The target was the bacterial Tol-pal system-associated acyl-CoA thioesterase.

Target sequence: MTNKASNKNDTPYALPIRIYYEDTDAGGVVYHSNYLNFFERARTEWLRDLGYEQDVLREEENIVFVVRSVSIDYLKPALFNDEVMATAEIKKIGRSSMEISQKIVRKKNADMEVLASATVVIVCVNTTRFKPVKIPEAIRRAMEVTTNC

Starting minibinder sequence: SDMIREILEAVFAQLKRQGAPFYFLEFRDYEGTEYWIYAQRKGDVYEFTVEDENGNVRIFTFDINQ

Nothing was measured in a lab: every structure was predicted, and each effect was judged by how the modelled interface scored.

## Variant 1: F24H

The swap F24H came out ahead of the starting design in the prediction and became the reference. On the binder's first strand, both Phe24 and His24 made backbone hydrogen bonds with target Arg68 and Val70 and rested against Ser69. A smaller, polar ring may have suited the serine, but the unchanged contacts did not explain the gain.

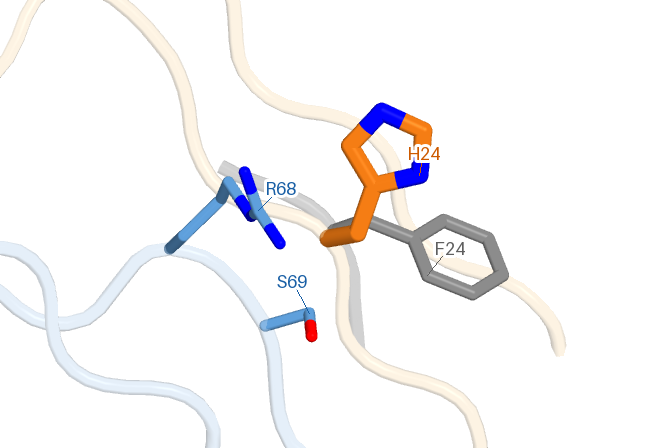
F24H beside target Arg68 and Ser69, with the old side chain in gray, the new one in orange and target residues in blue. Throughout, dashed lines are the polar contacts of just the one model drawn; the discussion ignores those that don't recur across predictions.

## Variant 2: E26H

With E26H, predicted affinity increased, and the swap was carried forward. His26 preserved the strand's backbone pairing with target Val70 and Ile72 and its packing against Ser71. It also formed a hydrogen bond to Ser71 that Glu26 lacked in the reference, a plausible source of the gain.

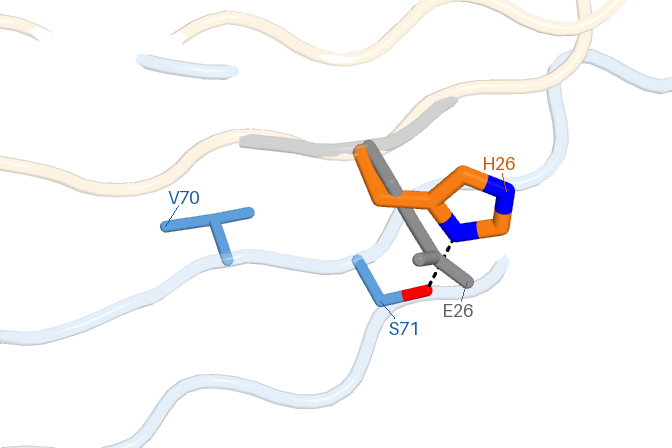
E26H with target Val70 and Ser71.

## Variant 3: Q14T and R17K

Together, Q14T and R17K left the prediction about level, so the reference stood. In the binder's first helix, Gln14 had leaned on target Val67, whereas the shorter Thr14 found no consistent partner. Lys17 only grazed target Glu40, with which Arg17 had formed a salt bridge. Binder Pro21 also lost target Phe130, though new packing of binder Tyr23 against target Val70 may have compensated.

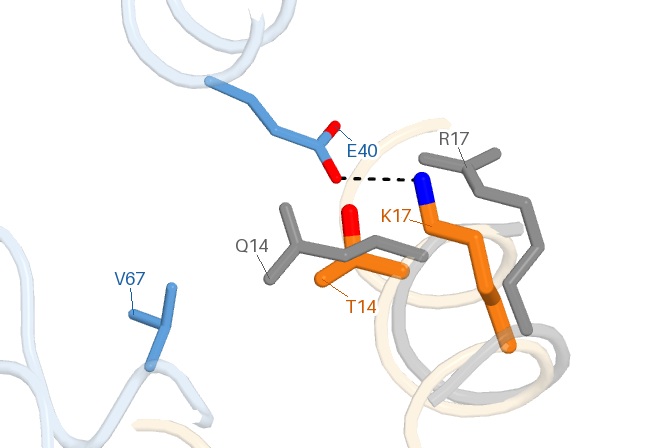
Q14T and R17K with target Glu40 and Val67.

## Variant 4: A10V and F27L

The variant carrying A10V and F27L was superior by the score, and both swaps entered the reference. On the helix, Ala10 had hardly reached target Ser33, while the larger Val10 nestled against Ser33, Leu36 and Asn37. On the strand, Leu27 kept the contact Phe27 had made with target Tyr74 but gave up Ile72. Binder Tyr23 and Arg28 gained packing against target Val70 and Asp73, respectively. Valine probably filled spare room, but neither swap was tested alone.

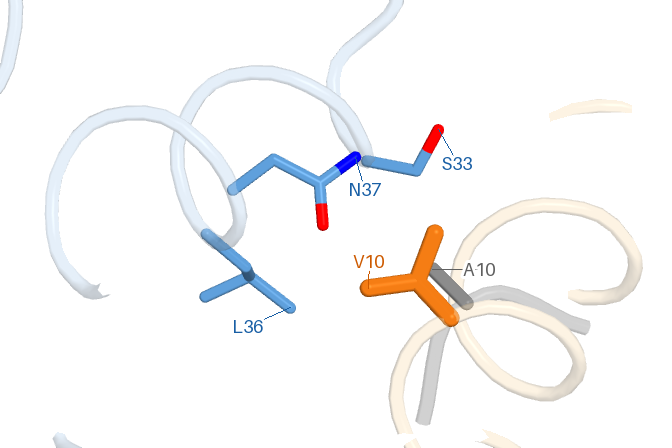
A10V with target Ser33, Leu36 and Asn37.

## Variant 5: E6R and D29N

The predicted effect of E6R with D29N was neutral, and neither was kept. Arg6 lay against target Tyr31 as Glu6 had and added a hydrogen bond to it, while its helix neighbor Ile7 lost contact with target His32. Binder residue 29 stayed at the fringe of target His32 and Tyr74, charged or not.

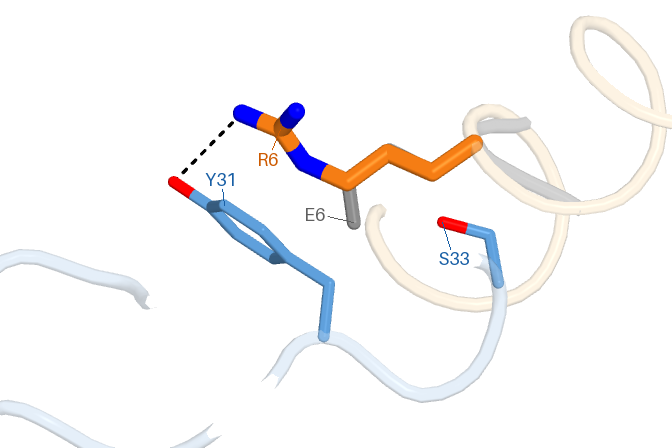
E6R with target Tyr31 and Ser33.

## Variant 6: R28K

R28K scored about the same as the reference and was not adopted. Lys28 retained the strand's backbone hydrogen bonds with target Ile72 and Tyr74 and its packing against Asp73, but not the salt bridge to Asp73. Binder Val10 also lost target Asn37. The bridge therefore seemed dispensable, at least while the side chain remained positive and flexible.

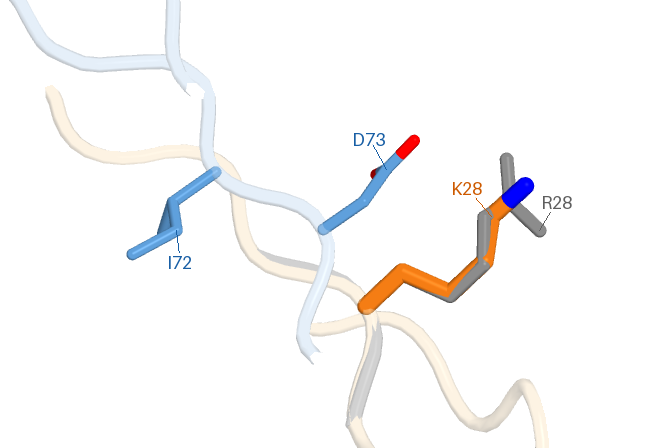
R28K with target Ile72 and Asp73.

## Variant 7: E6R and H24F

Pairing E6R with H24F left predicted affinity essentially unchanged, and the reference was retained. Arg6 again hydrogen-bonded to target Tyr31, and Phe24 made the same contacts as His24. Binder Ala20 gained target Val66, while binder Ile7 and Tyr23 lost target His32 and Val70, respectively. Since restoring phenylalanine had no evident cost, histidine's earlier advantage may have depended on context or been offset here by Arg6.

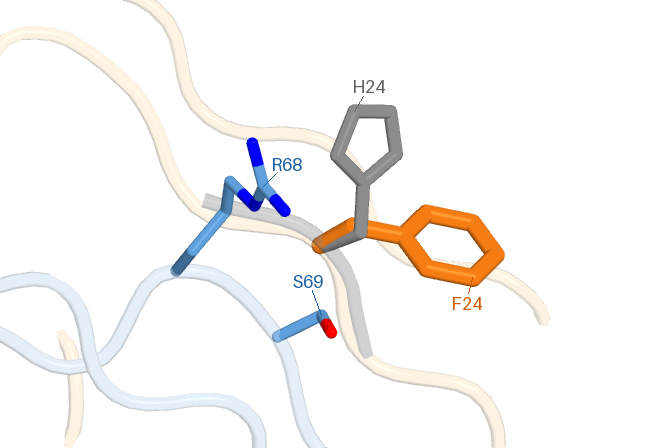
H24F with target Arg68 and Ser69.

## Variant 8: R28Y

The R28Y variant was expected to be a weaker binder and was dropped. Tyr28 kept the backbone pairing and still lay against target Asp73, but the salt bridge disappeared, as did the hydrogen bond from binder His26 to target Ser71. Lysine had lost the same bridge without penalty, so the likelier causes were removing positive charge near the aspartate or introducing a bulky ring.

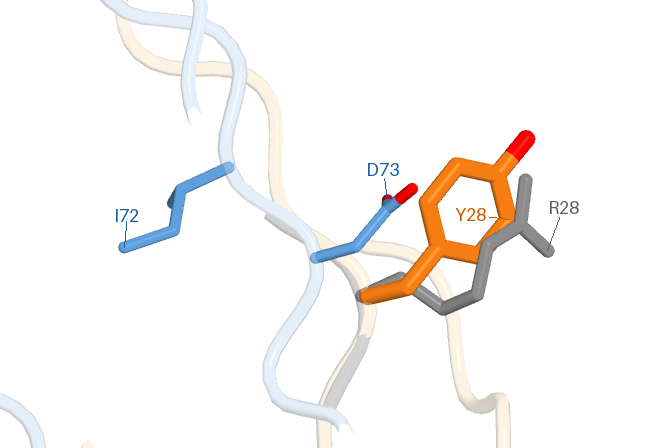
R28Y with target Ile72 and Asp73.

## Variant 9: R28P and Y30Q

R28P with Y30Q came out far behind in the prediction, and both were discarded. Proline has no backbone amide hydrogen to donate, and Pro28 lost the pairing with target Ile72 and Tyr74, along with the Asp73 salt bridge. In the following loop, Tyr30 had touched target His32 and Tyr74 through Pro77 and hydrogen-bonded to Tyr35. Gln30 reached only Tyr74 and His32, hydrogen-bonding to the latter. Contacts also shifted along the binder's helix. Both broken strand pairing and lost aromatic packing could have contributed.

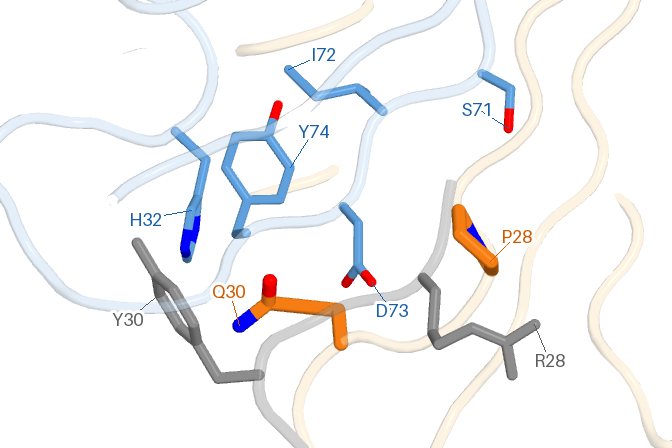
R28P and Y30Q with target His32, Ser71, Ile72, Asp73 and Tyr74, the old binder superimposed on the new pose.

## Variant 10: Q18H

Q18H made no appreciable difference to the score and was set aside. From the helix, Gln18 had hydrogen-bonded to the backbone of target Phe65 and Val67. His18 bonded to target Arg58 instead and extended its packing from Val66 to Val64, while binder Gln14 lost target Val67. Gains and losses apparently balanced.

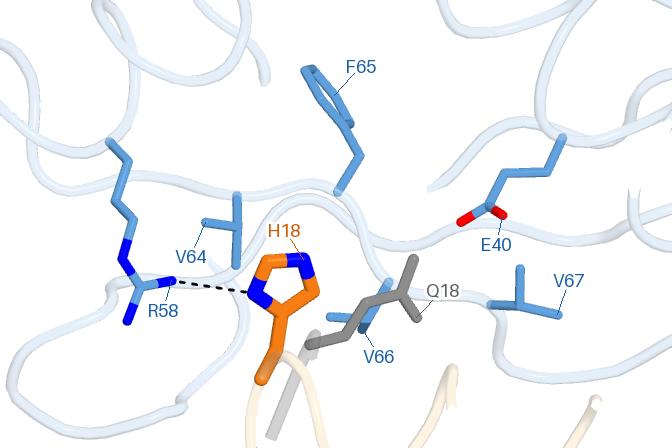
Q18H with target Glu40, Arg58 and Val64 through Val67.

## Variant 11: Q18Y

With Q18Y, the prediction was on a par with the reference, which stayed in place. Tyr18 covered target Val64 and Val66 without glutamine's hydrogen bonds, and binder Gln14 and Tyr23 lost target Val67 and Val70, respectively. Broader nonpolar contact with Val64 and Val66 may have made up for these losses.

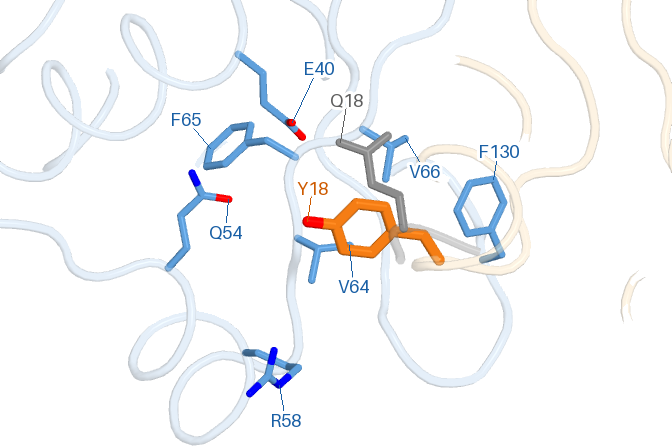
Q18Y with nearby target residues, including Arg58, Val64, Phe65 and Val66.

## Variant 12: F22Y

F22Y had a neutral predicted effect and was not carried forward. Either ring at this strand position rested against target Arg68, and the added hydroxyl gained no target partner.

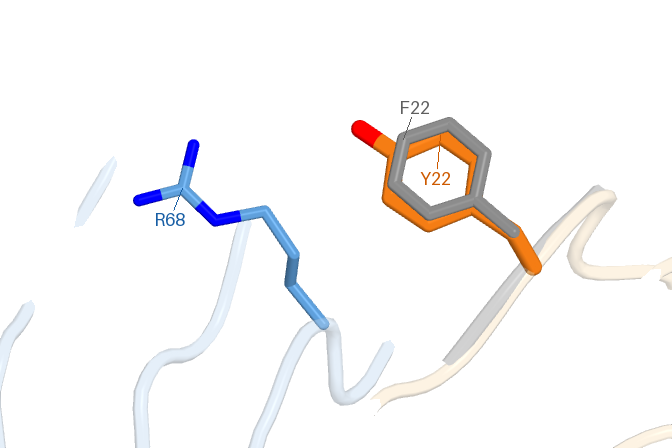
F22Y with target Arg68.

## Variant 13: H26W and R28Y

Combining H26W and R28Y decreased predicted affinity sharply, and the reference stood. The binder could not be placed reliably on the target, so no new contacts could be read. His26 and Arg28 had paired with the target backbone and engaged target Ser71 and Asp73. R28Y alone had cost less, suggesting that tryptophan added to the damage, perhaps by crowding the same face of the strand.

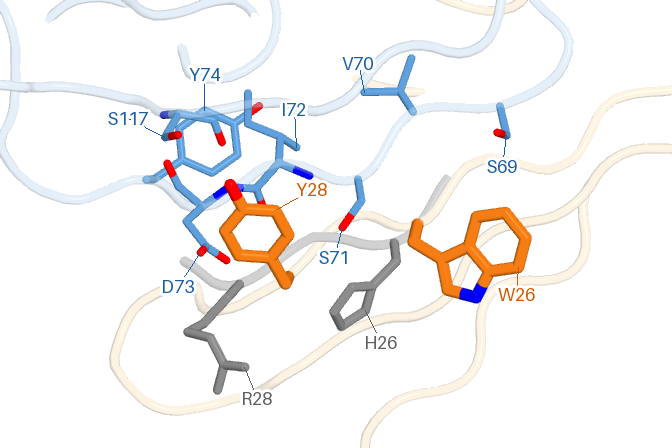
H26W and R28Y superimposed on the reference pose, with target Ser69 through Tyr74 and Ser117.

## Variant 14: F22M and L27Y

The variant with F22M and L27Y was inferior by the score and was not kept. Met22 lay against target Arg68 as Phe22 had. Tyr27 retained target Tyr74 and, along with binder Leu25, gained target Ile72, while binder Arg28 lost its packing against target Asp73. Losing the ring at 22 or accommodating a hydroxyl at 27 may have been costly, but the contacts did not settle the cause.

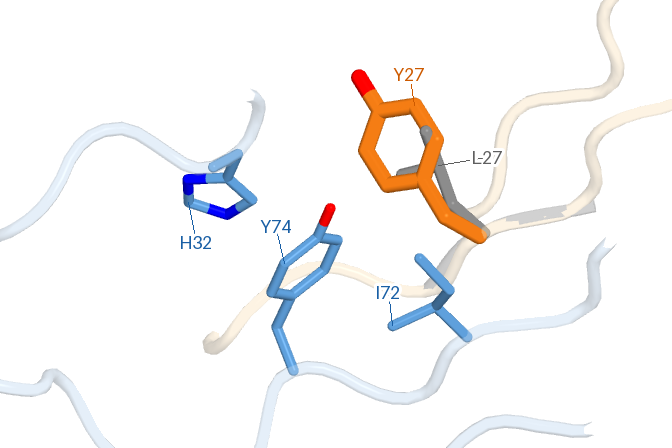
L27Y with target His32, Ile72 and Tyr74.

## Variant 15: Q14N

Predicted affinity held steady with Q14N, leaving the reference unchanged. The shorter Asn14 gave up target Val67 and only brushed Glu40. Binder Val10 lost target Asn37, and binder Gln18 lost its hydrogen bonds to the target backbone, suggesting that these helix contacts were not essential.

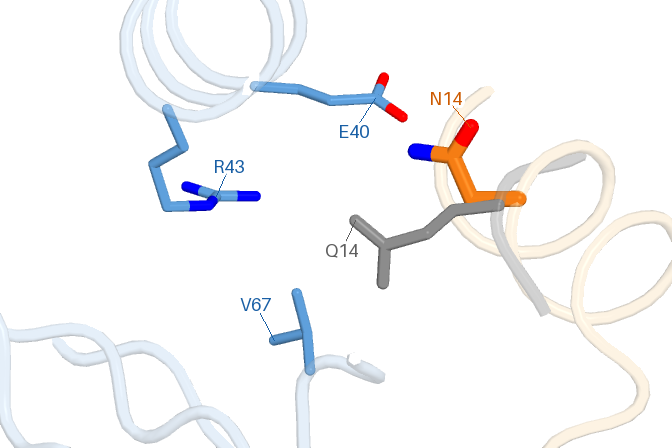
Q14N with target Glu40, Arg43 and Val67.

## Variant 16: G19L

G19L roughly tied with the reference in the prediction and was not adopted. In the loop after the helix, Leu19 settled against target Phe130, which Gly19 had scarcely reached. The contacts did not explain why this added hydrophobic packing brought no gain.

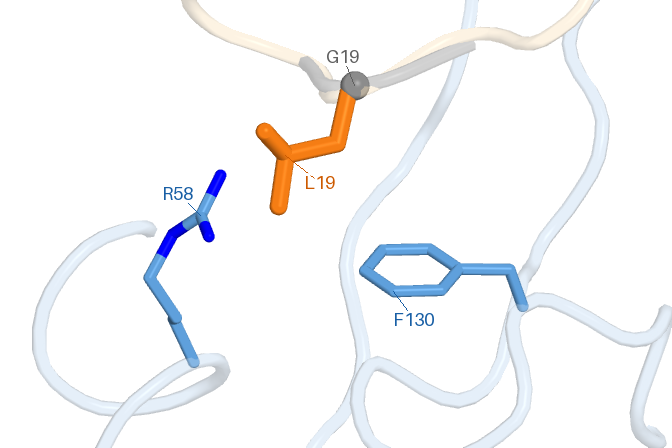
G19L with target Arg58 and Phe130.

## The final design and what the predictions favored

The best design was variant 4, carrying A10V, F24H, E26H and F27L. It came out far ahead of the start, with a confidently predicted interface.

Final sequence: SDMIREILEVVFAQLKRQGAPFYHLHLRDYEGTEYWIYAQRKGDVYEFTVEDENGNVRIFTFDINQ

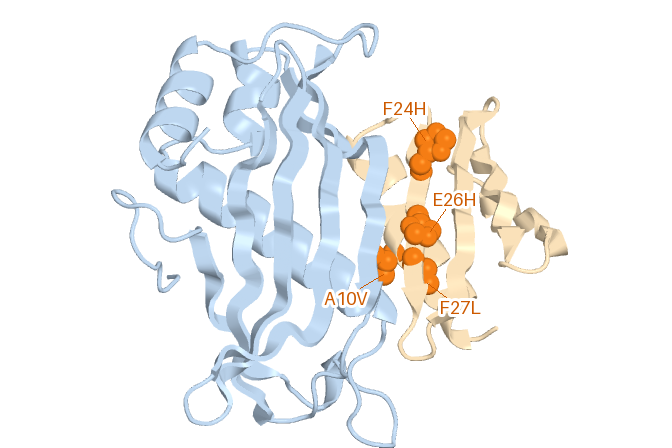
The whole final complex, with the target in pale blue, the binder in pale orange and side chains that differ from the start as orange spheres.

The predictions favored a binder strand paired through residues 24, 26 and 28 with the target backbone from Arg68 to Tyr74. Histidine suited position 26 beside target Ser71 and, less certainly, position 24 beside target Ser69. Position 28 did best with a flexible, positive side chain near target Asp73. Val10, facing the target helix, and Leu27, against target Tyr74, were favored as a pair, and binder Tyr30 spread its ring across the target's Tyr74 to Pro77 stretch.

Binder positions 6, 14, 17, 18, 19 and 29 tolerated the swaps tried, and position 22 accepted phenylalanine or tyrosine; extra contacts alone did not ensure a gain. The predictions disfavored tyrosine at 28, especially with tryptophan at 26, as well as proline at 28 combined with loss of Tyr30, and Met22 combined with Tyr27.